# Replacements in a minibinder against a Campylobacterales porin

The binder covers a largely hydrophobic surface on a porin family protein from Campylobacterales, formed by several β-strands, a neighboring loop and part of the N-terminal segment.

Target sequence, possibly one domain of the protein: MKILKNTLASVLVLSTLASAGTFEQNGVKEGNNRVAATARLTSPDEGDENIQFIGQYGKFLTDDIEIMLDVFTHTQNAETIYMLGAGVNYYFAKTPTLTPYIGAQYYHSDYTATGDWDSNGMRTNIGAHKFLTENFAITPEAGALFIDFEDYRESYLNIYLTYFFD

Starting binder, with 78 residues and three helices: DSAESELKAEGFIIVVNWSLEAAEYIEDPADRKFIRNFLNALRDYYEGKLEAVRRGEIEDDDFDPFEFLREFFRKYLQ

Modelled complex:
């Protein structure tokens, strides 16, 4: 994953440089909507490549509290699995261009057409919107996913492209 | 994979450092101090994990985040 590591570092560095502008963020604000997306392509040593997409929608209930929905998709061997999540983000600090948050979400997945396979999980995370314009940000988010039925725990890092609108 | 674990830890540390930068904008001194202490503890945790992975002493899933919270609140209440 050296290519991914170099890409992550470059994106984060460029985001820092780009956010030295003369604007103030207008995204994290009561009543606003947020959409965000990211994708990952992974190549296991054995087996087919995996393609994962994550999309989010959020609604700010206050200047500091956002409720949100998360759709995670995983495609391998021409099959697509969906996980749906819902949760909250709390924005504990704000600058003109940087708004970190912590969050927690509950996830449910129904994998098969028969409904015999399902899983429930919880995710906790910390992230930050680094605004490049008043309404557009790059958002690194790291956290942990807990899968109750398998008692598995996974840590993750996602980098979203994030847009805010009224 | 130790390379993937390093990337995740480095990403976490970047998010925490950005959060620390933003925390200086918190107006209430008590809230600012609490948030700074929490974020510094998180950074120390992940820097320690990153070093341990680099030395080959642990894999990423050997850390216990609940142990982190227990230790943080033990120190905070002293």
């Amino acid at each position: 994953m050296k290519i991914l590591k170099n890409t992550l570092a470059s994106v984060l560095v460029l985001s820092t440089l780009a956010s030295a502008g003369t604007f103030e963020q207008n995204g994290v604000k009561e009543g606003n909507n947020r959409v965000a997306a990211t994708a990952r392509l992974t190549s296991p040593d054995e087996g087919d490549e995996n393609i994962q997409f994550i999309g989010q929608y959020g609604k700010f209930l206050t200047d500091d509290i956002e409720i949100m929905l998360d759709v995670f998709t995983h495609t391998q061997n021409a099959e697509t699995i969906y996980m749906l999540g819902a949760g909250v983000n709390y924005y504990f600090a704000k600058t003109p261009t940087l708004t970190p948050y912590i969050g927690a979400q509950y996830y449910h997945s129904d994998y098969t057409a028969t409904g015999d396979w399902d899983s429930n999980g919880m995710r906790t995370n910390i992230g930050a919107h680094k605004f490049l314009t008043e309404n557009f940000a790059i958002t690194p988010e790291a956290g942990a996913l807990f899968i109750d039925f398998e008692d598995y725990r996974e840590s993750y890092l996602n980098i979203y492209l994030t847009y805010f609108f009224d | 994979d130790s390379a993937e674990s390093e990337l995740k830890a480095e990403g976490f540390i970047i998010v925490v450092n950005w959060s620390l930068e933003a925390a200086e904008y918190i107006e209430d001194p008590a809230d600012r101090k609490f948030i700074r202490n929490f974020l510094n503890a998180l950074r120390d945790y992940y820097e320690g994990k990153l070093e341990a992975v680099r030395r080959g002493e642990i894999e990423d899933d050997d850390f216990d985040p609940f142990e982190f919270l227990r230790e943080f609140f033990r120190k905070y209440l002293q």

All structures and binding changes here are computed rather than measured, reflecting how favorably each variant's predicted interface is judged. Each design is built on and compared with the template, the best design so far. Replacements always refer to the binder.

## E6D/F12V/I26P

Should E6D/F12V/I26P be made, recognition of the target is predicted to deteriorate sharply. In the template's first helix, E6 has no steady partner and F12 rests on target I126 and A142; in the following loop, I26 meets target A93. The variant cannot be placed reliably, so its contacts cannot show which replacement is responsible.

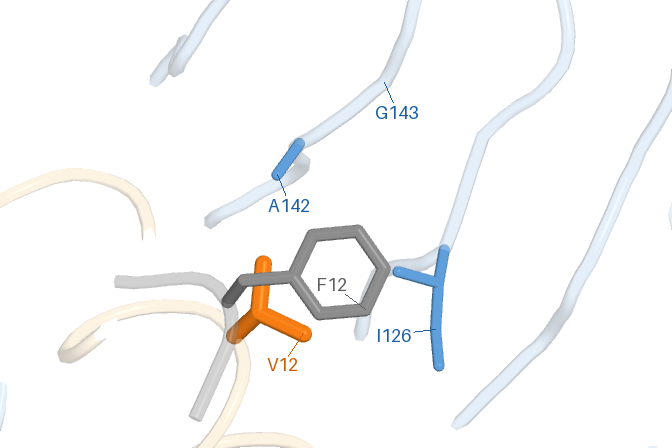
F12V is shown with the old side chain gray, the new one orange and target I126, A142 and G143 blue. Each close-up shows one of several predicted models, with close polar atoms joined by dashes; a bond that most other predictions lack is treated as absent in the text.

## D31K

There is reason to expect that D31K makes binding much stronger. Binder D31, in helix 2, has no lasting contact, whereas lysine hydrogen-bonds to target Y90, probably thanks to its longer reach. Binder W18 and F63 also gain contacts with target S15 and A144, respectively. This design becomes the template.

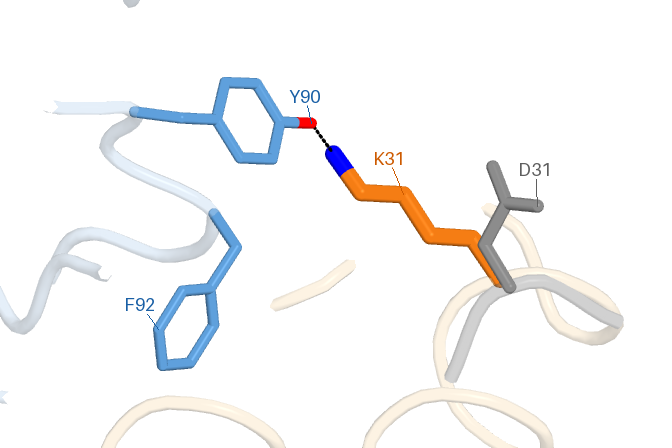
D31K is shown with target Y90 and F92.

## G11Y

The G11Y variant is predicted to bind far less strongly than the template. Glycine in helix 1 only grazes target L8 and L157. Tyrosine lies against target L157 and I159, but binder K8 loses target Y156 and binder W18 loses target S15. The ring may wedge apart surfaces that glycine lets approach closely.

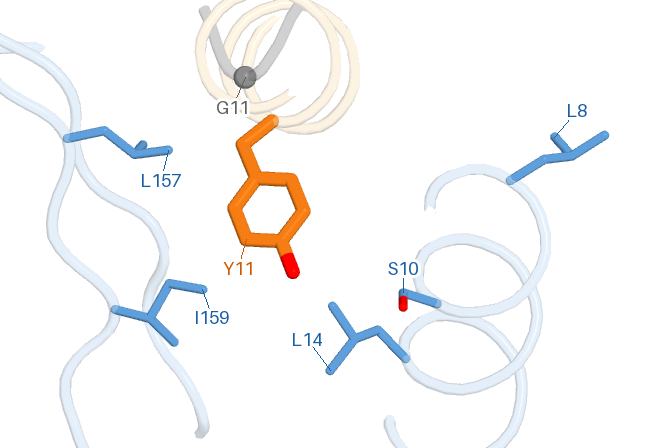
G11Y is shown with target L8, L157 and I159.

## V15Y/S19F/A22E

With V15Y/S19F/A22E applied, binding is expected to be greatly reduced. Along the template's first helix, V15 sits on target I126, G127 and P140, S19 on target F92 and P100, and A22 on target L98 and P100. No dependable bound arrangement emerges for the variant. Two rings and a charge plausibly overload this snug, nonpolar face.

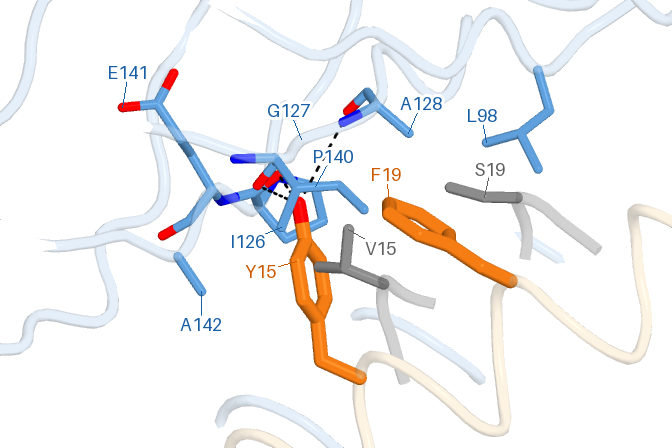
V15Y/S19F is shown with target L98, I126, G127 and P140.

## E21Y

Here E21Y is examined, and predicted binding is essentially unaffected. Glutamate in helix 1 skims target L98, and tyrosine merely skims target T95 and L98, suggesting a peripheral position. Binder A22 and F63 lose contacts without apparent cost. The template keeps E21.

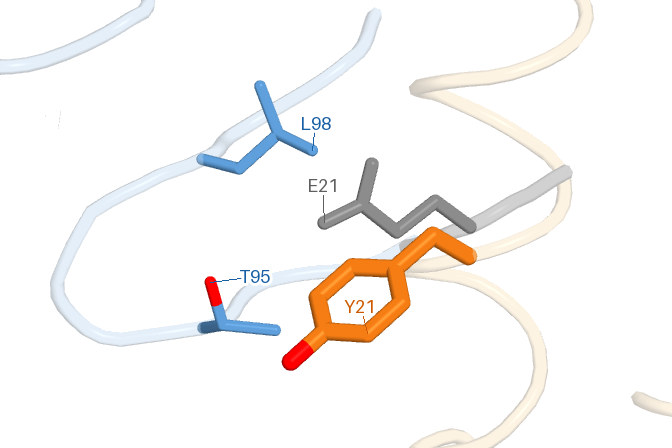
E21Y is shown with target T95 and L98.

## D62A

In the D62A variant, modelled recognition stays about the same. Binder D62, in the loop before helix 3, leans on target R153, while alanine only brushes target R153 and S155. The aspartate seems to contribute little, and alanine is not carried forward.

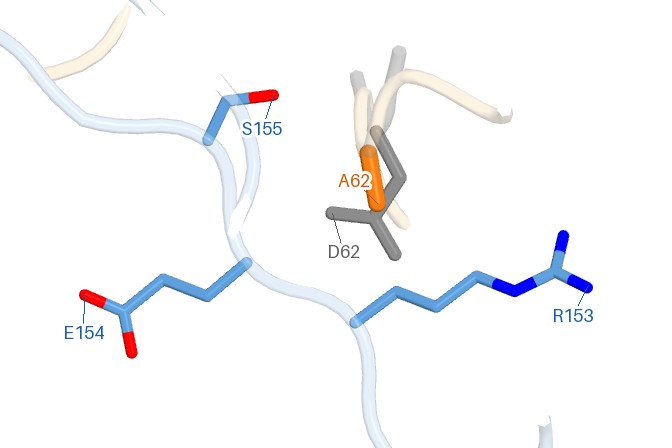
D62A is shown with target R153, E154 and S155.

## S19M

Should S19M be made, predicted recognition deteriorates markedly. Methionine keeps serine's contacts with target F92 and P100 and adds target I126. Binder F12 and K31 gain contacts too, but K8, W18 and F63 lose some. The longer side chain may shift how helix 1 sits: touching more residues locally need not improve the overall fit.

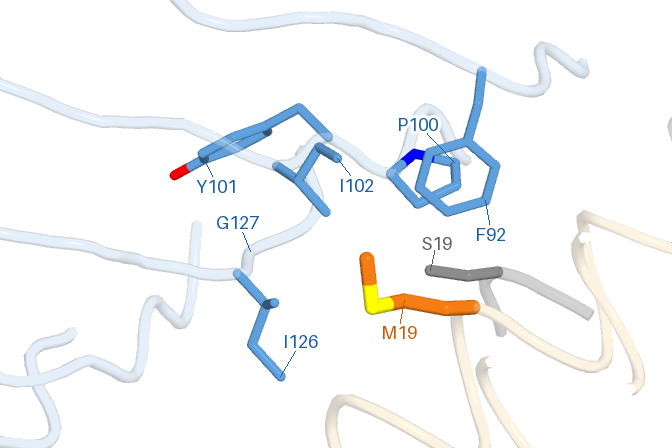
S19M is shown with target F92, P100 and I126.

## G11A/V15L/S19M

There is reason to expect that G11A/V15L/S19M makes binding much weaker. Alanine presses more closely on target L157, leucine keeps valine's partners, and methionine adds target Y101 and I126. Despite gains near the target's N-terminus, helix 1 gives up contacts with target Y156, K130 and L98. S19M alone could account for the decline, leaving the other two replacements unjudged.

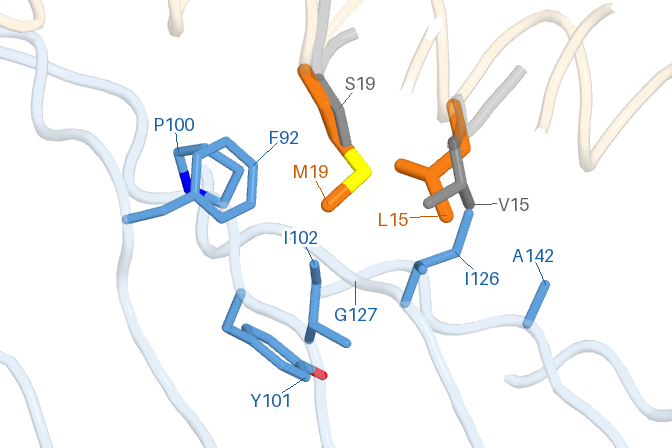
V15L/S19M is shown with target F92, P100, Y101 and I126.

## A3W/A22W/P65T

Assessed against the template, A3W/A22W/P65T is predicted to bind far less strongly. Beforehand, binder A3 has no stable partner, A22 nestles against target L98 and P100, and P65 in helix 3 meets target F146. The variant's placement is too uncertain to assign contacts. Crowding at position 22 is one possible cause.

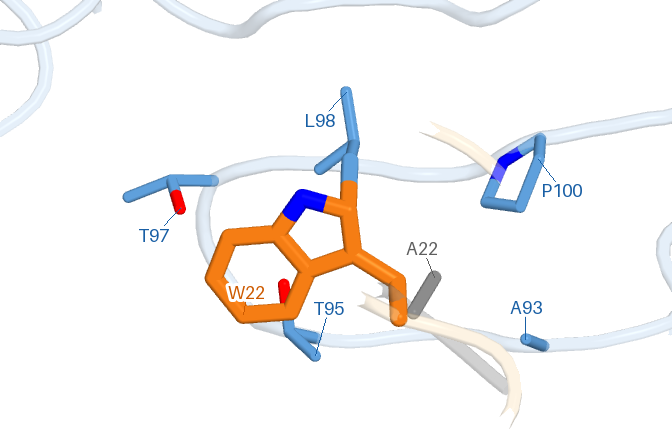
A22W is shown with target T95, L98 and P100.

## F12A/V15I/D61Y

With F12A/V15I/D61Y applied, predicted binding is enhanced. Alanine gives up phenylalanine's packing and only grazes target A142 and L157. Isoleucine keeps valine's partners and extends to target E141 and A142. At loop position 61, tyrosine rests against target S155, replacing a backbone hydrogen bond. Isoleucine may fill space that the ring at 12 vacates, but no single replacement can be credited. All three enter the template.

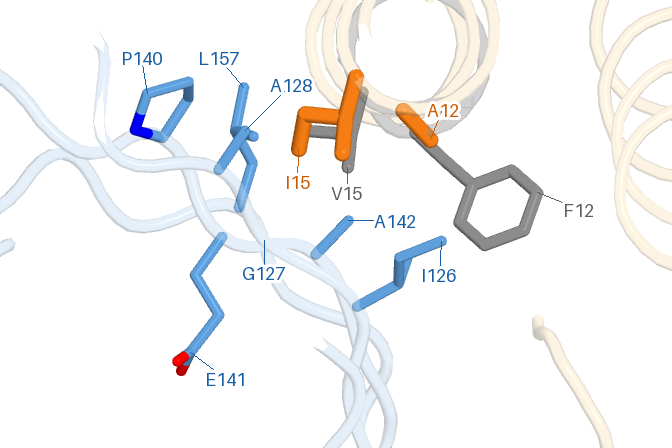
F12A/V15I is shown with target I126, P140, E141, A142 and L157.

## D64N

Here D64N is examined, and computed binding hardly changes. Binder D64, in the loop, forms a salt bridge with target R153, while neutral asparagine only brushes target F146 and R153. The bridge appears dispensable, as charge pairs competing with water often are. The template keeps D64.

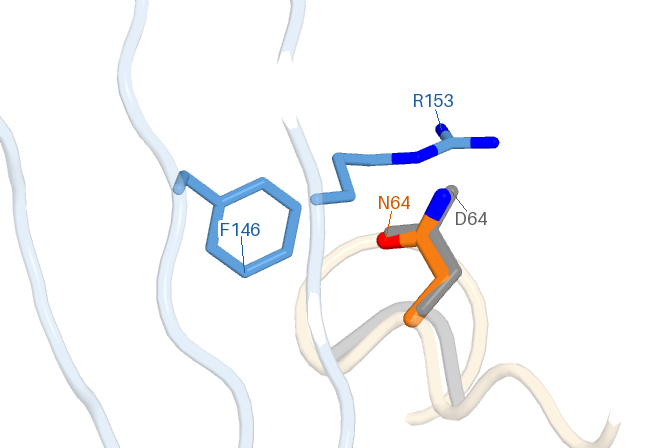
D64N is shown with target F146 and R153.

## D62L

In the D62L variant, predicted recognition is better. Binder D62, by now salt-bridged to target R153, gives way to a leucine lying against target R153 and E154. Binder F63 regains target A144, while binder D64 loses its salt bridge. Charged residues have nonpolar stems, which leucine can probably cover where the shorter alanine cannot. D62L joins the template.

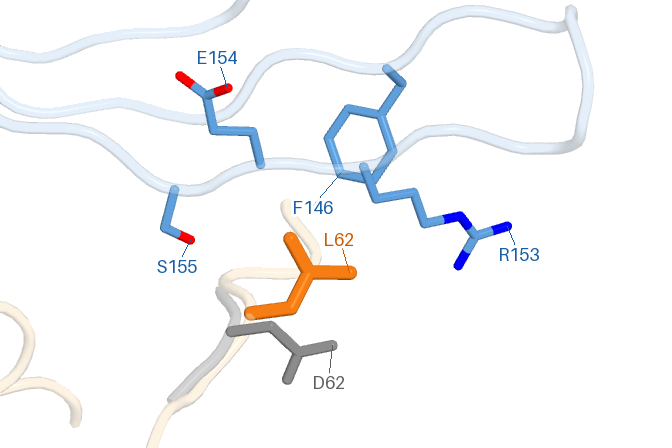
D62L is shown with target F146, R153, E154 and S155.

## F66I

Should F66I be made, recognition is expected to continue nearly unaltered. Binder F66 in helix 3 touches target M122, whereas isoleucine finds no steady partner, so this contact seems to matter little. The template keeps F66.

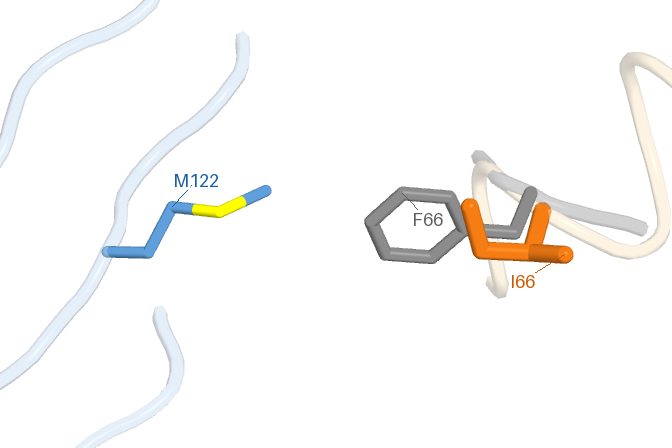
F66I is shown with target M122.

## I26V/K31Y/L62M

There is reason to expect that I26V/K31Y/L62M makes binding neither appreciably stronger nor weaker. Valine still meets target A93. Tyrosine preserves the hydrogen bond to target Y90 but loses one that lysine now makes to the backbone of target F92. Methionine adds target F146 and S155 to leucine's partners. Each may preserve the essential role, or their effects may cancel. None is kept.

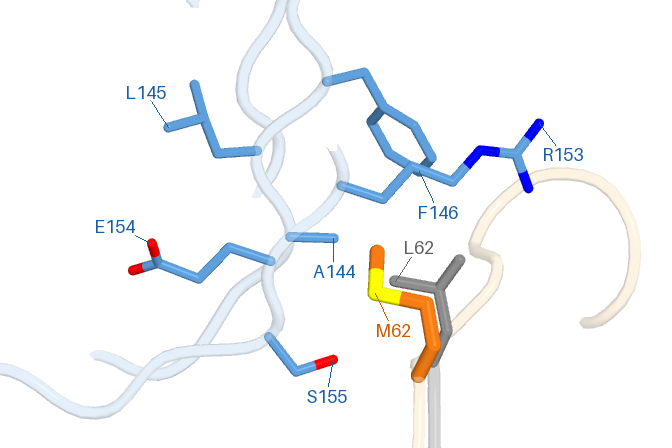
L62M is shown with target F146, R153, E154 and S155.

## I14F

The I14F variant is predicted to bind about as strongly as the template. Binder I14 in helix 1 now has no persistent contact, and phenylalanine reaches target L12. Gains and losses elsewhere, including loss of binder K31's bond to the target backbone, may balance out. The template is unchanged.

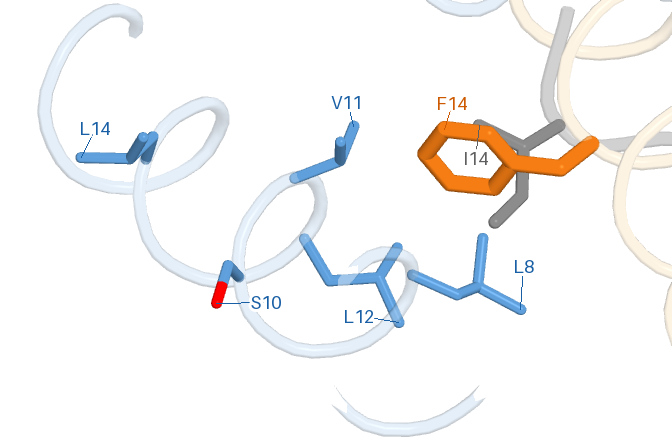
I14F is shown with target L8, V11 and L12.

## G11F/S19W/L39E

With G11F/S19W/L39E applied, modelled binding is greatly reduced. Phenylalanine reaches beyond glycine's light contact to cover target L12, P140, L157 and I159. Tryptophan adds target I126 and a hydrogen bond to the backbone of target G127. In helix 2, glutamate nearly abandons leucine's contact with target F92, and binder K8, I15 and F63 also lose contacts. Crowding and a charge beside a nonpolar patch may both contribute.

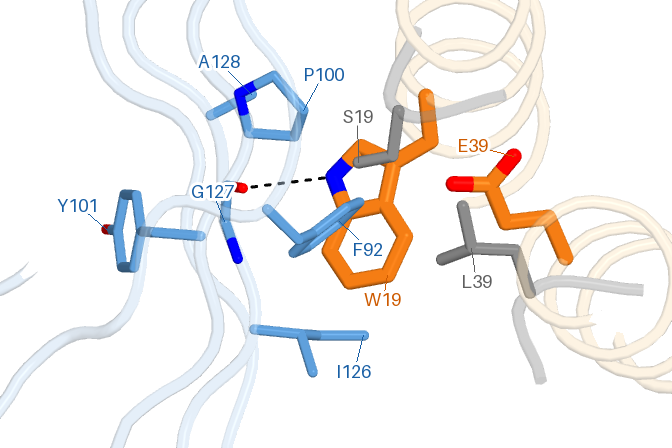
S19W/L39E is shown with target F92, P100, I126 and G127.

## What this target wants

The best design overall carries F12A/V15I/D31K/D61Y/D62L. It has a confidently modelled interface and is predicted to bind far better than the start.

Final sequence: DSAESELKAEGAIIIVNWSLEAAEYIEDPAKRKFIRNFLNALRDYYEGKLEAVRRGEIEDYLFDPFEFLREFFRKYLQ

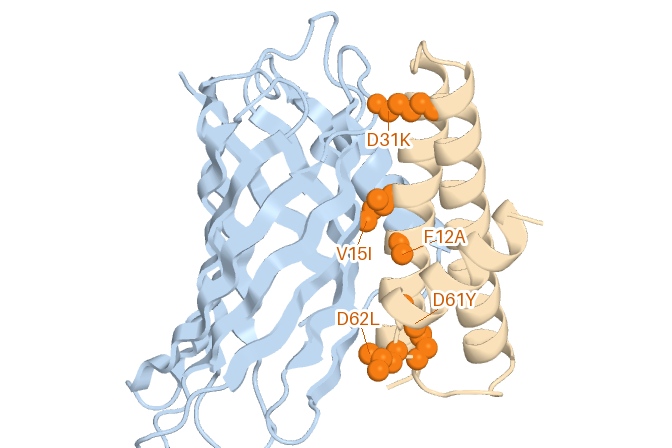
The final complex shows the target in pale blue and the binder in pale orange, with side chains that differ from the start as orange spheres.

The predictions favor a first helix lying close against the target's strands. Binder K8 hydrogen-bonds to the backbone of target S155, a medium aliphatic residue at 15 covers target I126 and P140, and binder W18 spans target L98, K130 and P140. Positions 11 and 19, and possibly 22, are best kept small.

In helix 2, the predictions favor a side chain at 31 long enough to hydrogen-bond to target Y90, with nonpolar binder I35 and L39 against target F92. At loop position 62, they favor a sizeable hydrophobic residue along target R153 and E154 over a salt bridge. Binder positions 14, 21, 64 and 66 tolerate the replacements tried. Above all, they argue against bulk on the close-fitting face of helix 1, even when it adds contacts, and more tentatively against negative charge at 22 or 39.